Designing a minibinder against a Chloroflexota glutaredoxin family protein

The target is a glutaredoxin family protein from a Chloroflexota bacterium, and the binder is a helical minibinder of 92 residues.

Target sequence: MAEIRGYVEGSHAEHEVLLYALSTCIWCRKTRQFLESEGVAFKFVYVDLVDPEERKAIRKHIRQFSDRMAFPTLIVDDEKCIVGVKPDAIKARLGL

Starting binder: DELAELERRFQQGAFNEESLERLARYYERNGGDPRALASFFRHYLTSLALLDPDARRFERPVRSVRRLASRYPSRDRRILLREVRRAERLRQ

Predicted starting complex, target first:
């Protein structure tokens, strides 16, 4: 059974990184693989696998940063939201 | 290349109903695997179902997907419509 959420360790833990993803989404997997290959420590949540009440809370959380709602969405330091597959933007934000 | 542009929009979170329509017409004109088209339907409809509370914003894409799916033979049409049912279940 796939993990609904988790934490991936990494040598770059200077930032709080949270990945909101869909378990069936290749582009979300690409973003996760990118974070892993760069050694970034991050939390992840598969939003399609959580219960409806948690999904409402997640929608509210993302809404704080973005009017456009899509997957994957990366939230950095509870300050910045990066929507979509954007490795260059991620590297810039994390100082990689 | 129109397909590459549409895929880029999709990957970067800029994909919308118009993009979906263009993608479906591209596949009709040039042929293609309906399972690949179903992947785009799955992602777009699921994202709307989970992240957009406005029922009207969900209903129009669903109608567009149903209309586009009706152009396919029964087996392929069922593959495409499965994604609509999945997304409807997720909205609750």
């Amino acid at each position: 059974m796939a993990e609904i959420r988790g934490y991936v360790e990494g040598s770059h833990a200077e930032h709080e990184v949270l990945l909101y993803a869909l378990s069936t989404c290749i582009w979300c997997r690409k973003t996760r693989q990118f974070l892993e290959s760069e050694g970034v420590a991050f939390k992840f949540v598969y939003v399609d696998l959580v219960d409806p009440e948690e999904r409402k809370a997640i929608r509210k959380h993302i809404r704080q940063f973005s009017d456009r709602m899509a997957f994957p969405t990366l939230i950095v330091d509870d300050e910045k939201c990066i929507v979509g597959v954007k490795p260059d933007a991620i590297k810039a934000r994390l100082g990689l | 290349d129109e397909l590459a542009e549409l895929e880029r929009r999709f990957q970067q979170g800029a994909f919308n109903e118009e993009s979906l329509e263009r993608l479906a017409r591209y596949y009709e004109r040039n042929g293609g695997d309906p399972r690949a088209l179903a992947s785009f339907f799955r992602h777009y409809l699921t994202s709307l179902a989970l992240l957009d509370p406005d029922a009207r914003r969900f209903e129009r894409p669903v109608r567009s997907v149903r209309r586009l799916a009706s152009r396919y033979p029964s087996r392929d049409r069922r593959i495409l419509l499965r994604e609509v049912r999945r997304a409807e279940r997720l909205r609750q």

The site combines the target's aromatic W27 and F71, loops around L22, M69 and V85, and charged helical residues including D48, R55 and R59. The binder meets it mainly through helices 1 and 3.

Every structure and binding effect described here is computed, with nothing measured. Each round mutates the binder and is compared with the baseline, the best design so far.

Round 1. What does R42M/H43A/L51V do in helix 3?

Prediction: It ranks worse, with no reliable pose. In the baseline, binder R42 grazes target T24, H43 lies against target C25, W27 and F71 and hydrogen-bonds to the F71 backbone, and L51 covers target M69, A70 and F71. Shrinking the last two may remove too much packing, but no mutation is isolated.

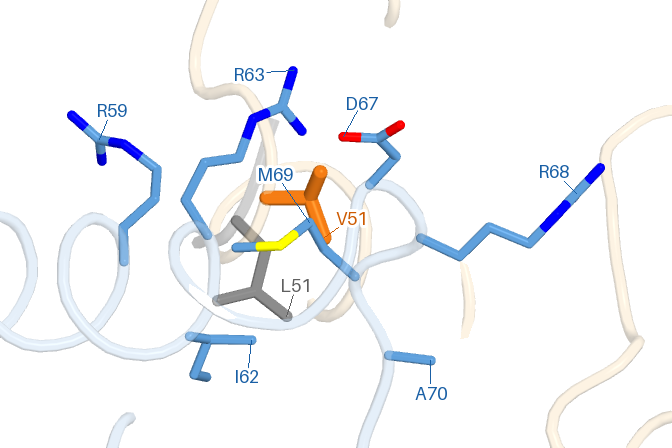
L51V overlaid on the earlier pose near target M69 and A70, with the old side chain gray, the new one orange and target residues blue. In every panel, a dashed line is a polar contact in that particular model; a bond that most other predictions lack is treated as absent in the text.

Round 2. How does Q11K/Q92W fare?

Prediction: It underperforms in silico and cannot be placed confidently. Binder Q11, in helix 1, rests on target W27 and shares a backbone hydrogen bond with target V85, while terminal Q92 only brushes target P52. Lysine may sit poorly near the target's positively charged K30, though tryptophan could also be responsible.

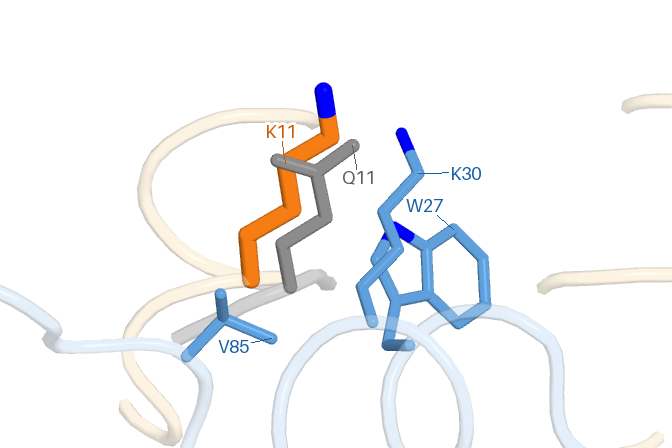
Q11K beside target W27, K30 and V85.

Round 3. What about L51V/Q92L?

Prediction: The pair is predicted to impair binding, again leaving the pose uncertain. Since binder Q92 has so little contact, suspicion falls on the shorter valine, which may not reach target M69, A70 and F71 as leucine does.

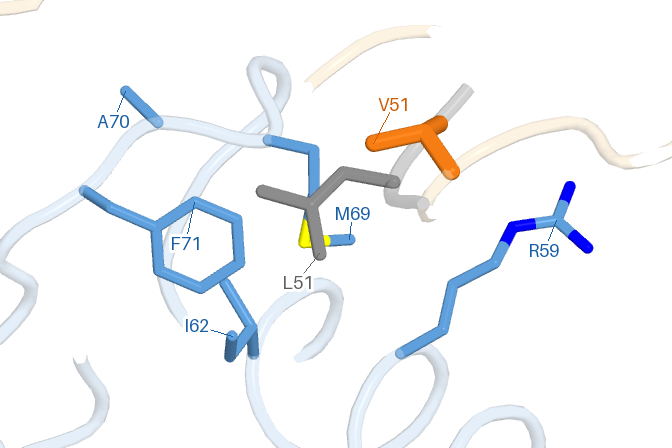
L51V near target M69, A70 and F71.

Round 4. What happens with L50N/L51K at the end of helix 3?

Prediction: It is predicted to be deleterious, and no dependable pose emerges. Binder L50 ordinarily lies against target D48, R55 and F71. Making both leucines polar probably sacrifices hydrophobic burial, and lysine adds positive charge near the target's arginines.

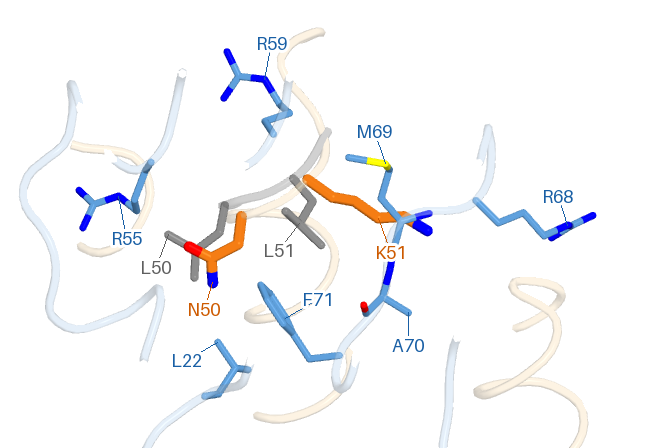
L50N/L51K overlaid on the earlier pose near target R55, R59, M69 and F71.

Round 5. How does F40Y/D52E compare?

Prediction: It ranks better and becomes the baseline. Binder Y40, in helix 3, keeps its predecessor's contact with target W27, and loop residue 52 still only grazes target R59. Elsewhere, binder Q11 gains packing with target V85, and S47 with target F71. The fit may tighten, but neither mutation can be credited alone.

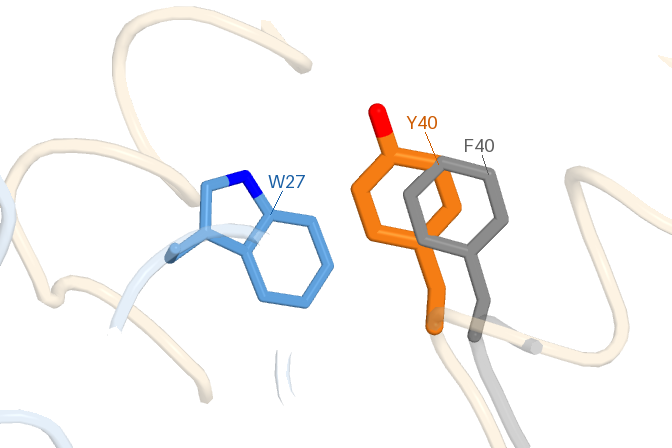
F40Y beside target W27.

Round 6. What follows from F15Q/L50I?

Prediction: It is predicted to improve binding, and both mutations stay. In the loop after helix 1, binder F15 leans on target W27, whereas Q15 meets target A70 and hydrogen-bonds to the F71 backbone. Binder I50 adds target V47 to its contacts with D48 and R55, and H43 reaches target L22. A satisfied backbone group and broader nonpolar contact could both help.

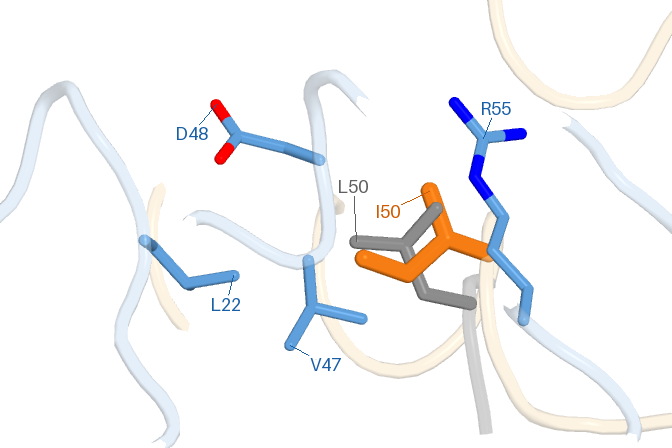
L50I among target L22, V47, D48 and R55.

Round 7. What does S47A do in helix 3?

Prediction: It outperforms the baseline in silico and replaces it. Both side chains contact target F71, but alanine favors helices and has no hydroxyl to bury. The binder seems to settle closer: the backbones of I50 and L51 now hydrogen-bond to target R59 and R63 respectively, and E52 meets target M69.

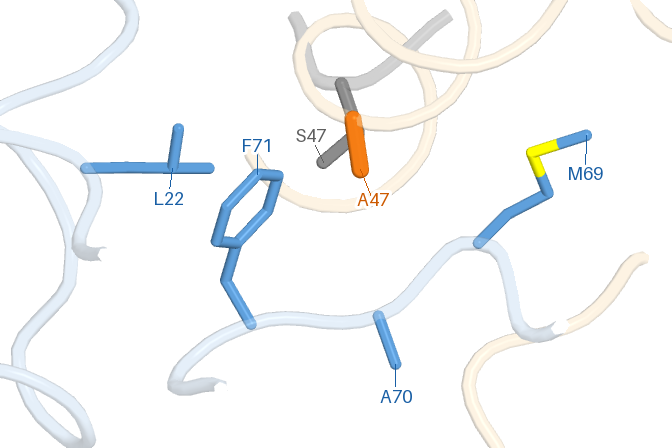
S47A near target L22, M69, A70 and F71.

Round 8. And Q15F/I50A?

Prediction: It ranks far worse. Binder F15 keeps contact with target A70, but its side chain cannot hydrogen-bond to the target's F71 backbone. Binder A50 merely skims target R55, giving up isoleucine's packing and the bond to R59. New contact between binder Q12 and target K86 evidently does not compensate.

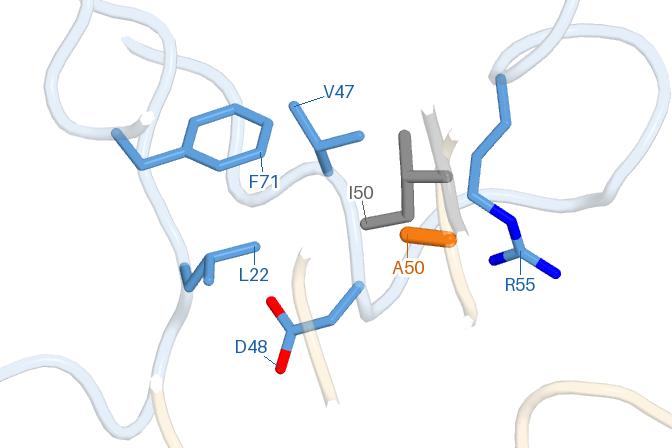
I50A near target V47, D48, R55 and F71.

Round 9. What is the effect of A47E/L51D?

Prediction: It is predicted to bind much worse. Binder E47 gains a hydrogen bond to the target's F71 backbone, and D51 forms a salt bridge with target R63. However, position 51 loses its packing with target R59 and F71, and binder Q15, E52 and P53 lose contacts too. Burying two carboxylates probably costs more than the new bonds repay.

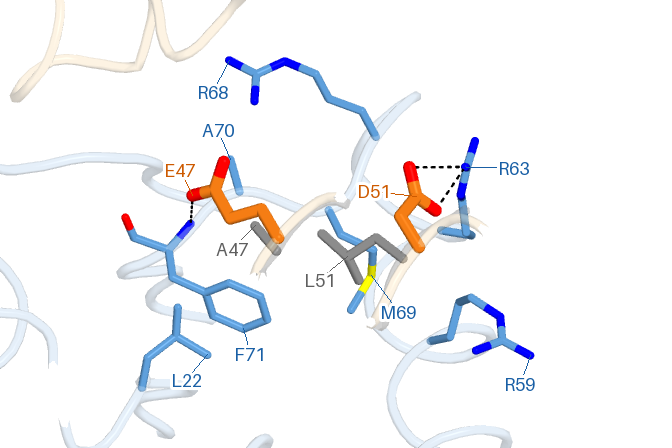
A47E/L51D near target R63, M69, A70 and F71.

Round 10. How does Q12E in helix 1 fare?

Prediction: It is predicted to be neutral and is not kept. Either side chain only skirts target V83 through K86, so the added charge probably has little to engage.

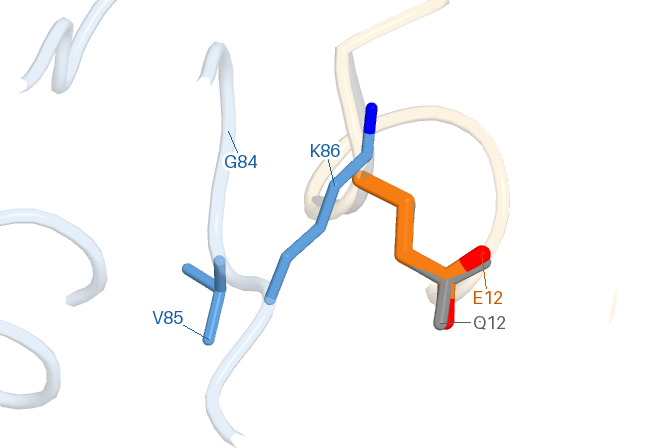
Q12E near target G84, V85 and K86.

Round 11. What comes of the loop mutations Q15V/E52M?

Prediction: The design underperforms in silico. Binder V15 touches target M69 and A70, while M52 retains contact with target M69. Despite extra packing elsewhere, the hydrogen bond from position 15 to the target's F71 backbone disappears, a plausible cause shared with round 8.

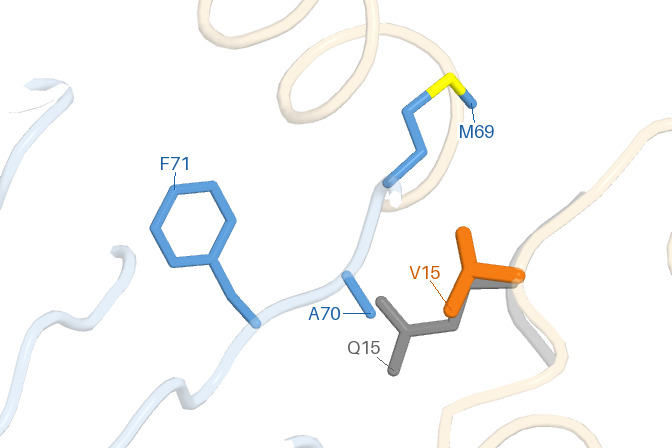
Q15V near target M69, A70 and F71.

Round 12. Where does Q11A/A36T rank?

Prediction: It ranks better and is carried forward. Binder A11 retains the contact with target W27 and the backbone bond to V85, so a long side chain appears unnecessary. Position 36, in helix 3, has no stable target contact either way. The contacts do not explain the gain.

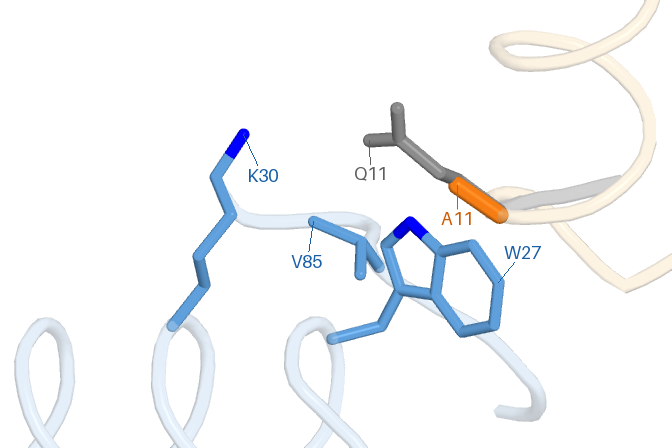
Q11A near target W27, K30 and V85.

Round 13. What does Y40T do?

Prediction: It is predicted to impair binding. Binder Y40 rests against target W27, whereas threonine holds no lasting contact, presumably because it is too short.

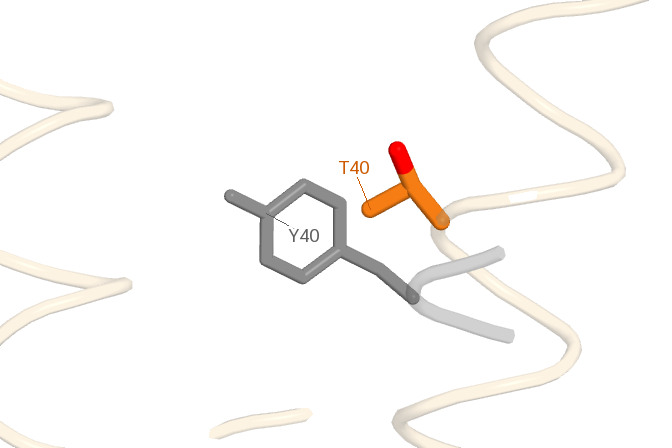
Y40T, with the old binder overlaid on the new pose and no target residue close enough to draw.

Round 14. How about H43M/A47F?

Prediction: It is predicted to be strongly deleterious. Binder M43 preserves packing with target C25, W27 and F71 but loses the hydrogen bond. F47 reaches target M69 as well as F71, yet the contacts gained in round 7 vanish, suggesting that its bulk props the helix away.

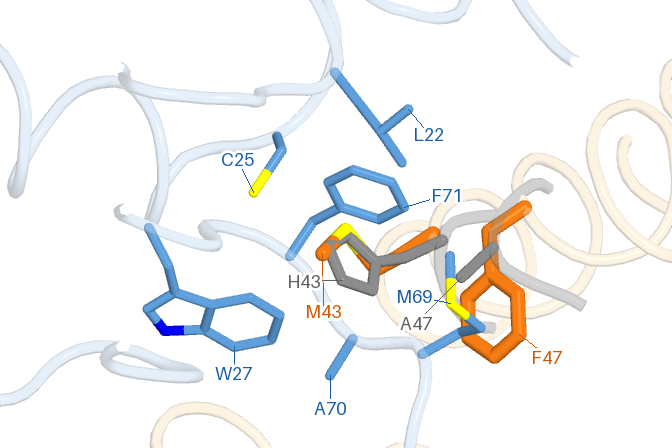
H43M/A47F near target C25, W27, M69 and F71.

Round 15. What happens with G13M/L48F?

Prediction: It ranks worse. Binder loop residue 13 gains a backbone hydrogen bond with target R68, and F48 in helix 3 firms up a faint contact with target M69. Binder L51 loses its bond to target R63, however, so the added bulk may shift the helix end.

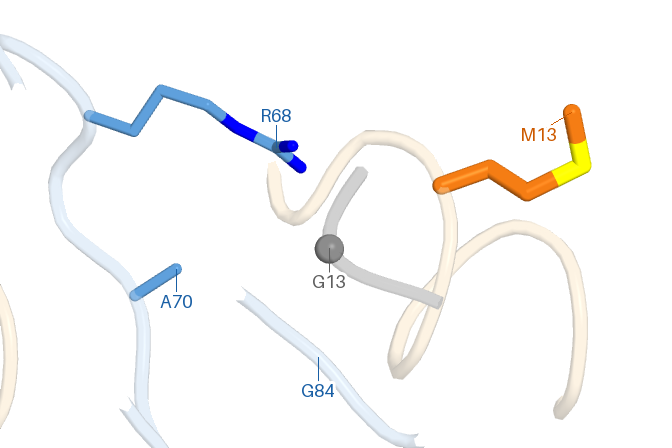
G13M near target R68, A70 and G84.

Round 16. What does S39A/H43T/T46L do in helix 3?

Prediction: It is predicted to bind better and becomes the baseline. Binder T43 keeps only the contact with target W27, so histidine's hydrogen bond is dispensable here. L46 just brushes target L22 and T24, where threonine packs against L22, and position 39 stays out of contact. These thinner contacts do not account for the improvement.

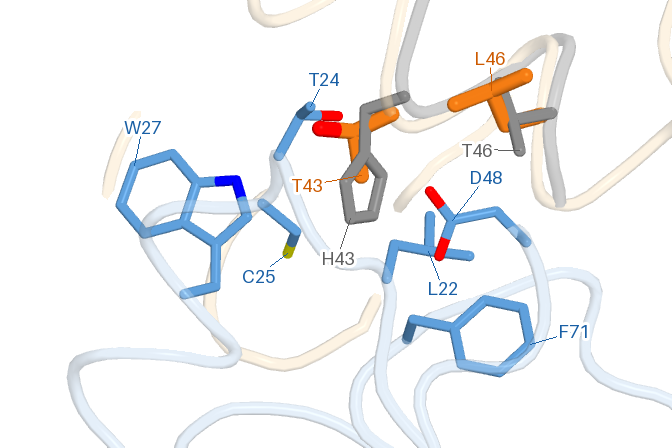
H43T/T46L near target L22, T24, W27 and F71.

Round 17. How does G13Y/A47E compare?

Prediction: It ranks far worse, without a trustworthy pose. In the baseline, binder G13 bonds through its backbone to target R68, and A47 sits against target F71. Tyrosine may crowd the loop, while glutamate again brings charge to a nonpolar spot.

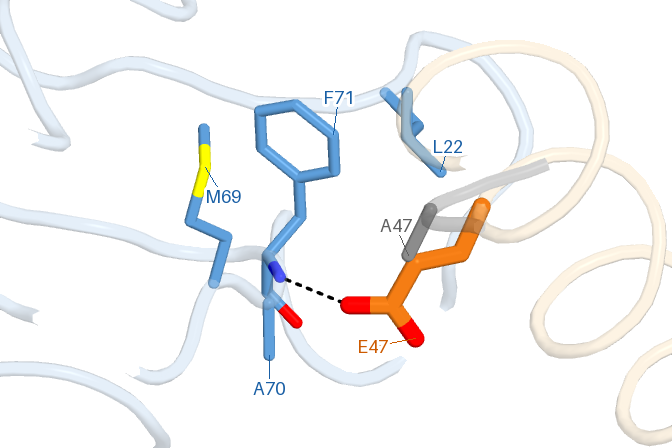
A47E near target L22, M69, A70 and F71.

Round 18. What is the effect of Y40I?

Prediction: It is predicted to bind much worse. Isoleucine hardly reaches target W27, although binder L48 gains contact with target M69. Together with Y40T, this suggests that an aromatic ring suits the position better than a short, branched side chain.

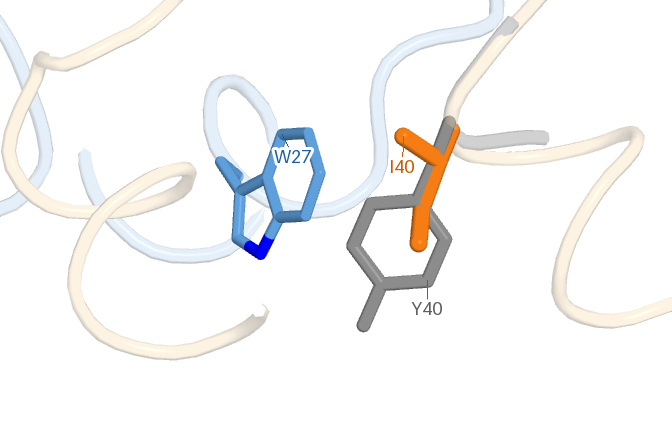
Y40I near target W27.

Round 19. What about P53E/V65A?

Prediction: It ranks about the same, and the baseline stands. Binder loop residue 53 keeps its contact with target R59 and adds a salt bridge, while position 65, in helix 4, stays off the interface. Competition from water may limit the bridge's value.

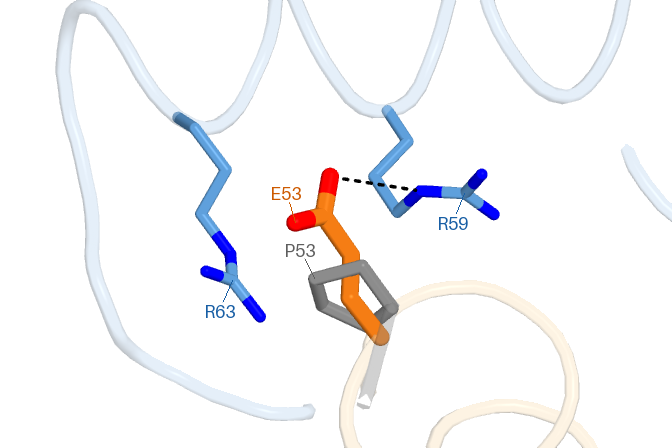
P53E near target R59 and R63.

The best design overall comes from round 16. It carries Q11A/F15Q/A36T/S39A/F40Y/H43T/T46L/S47A/L50I/D52E, ranks far better than the start and has a confidently predicted interface.

Final binder: DELAELERRFAQGAQNEESLERLARYYERNGGDPRTLAAYFRTYLLALAILEPDARRFERPVRSVRRLASRYPSRDRRILLREVRRAERLRQ

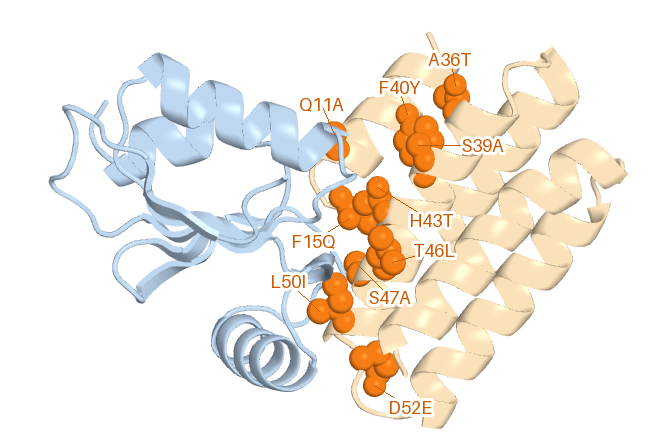
The final complex, with the target pale blue, the binder pale orange and side chains that differ from the start as orange spheres.

What does this target want from a binder? Around target W27, the predictions favor an aromatic residue at binder position 40, accompanied by F10, A11 and T43. Against target F71 they favor a small, nonpolar residue at 47, with alanine ranking above serine. Single mutations at 40 and 47 provide the clearest evidence.

Combined mutations suggest keeping glutamine at binder position 15 to bond with the target's F71 backbone, and substantial aliphatic side chains at 50 and 51. Binder I50 covers target V47, D48, R55 and F71, and L51 covers target R59, I62, M69 and F71, while their backbones bond to the target's R59 and R63.

The predictions disfavor bulk at binder positions 13 and 47, charge at 47 and 51, and shrinking 40, 50 or 51. Added acidic residues at the rim show no clear predicted benefit, even when a salt bridge forms.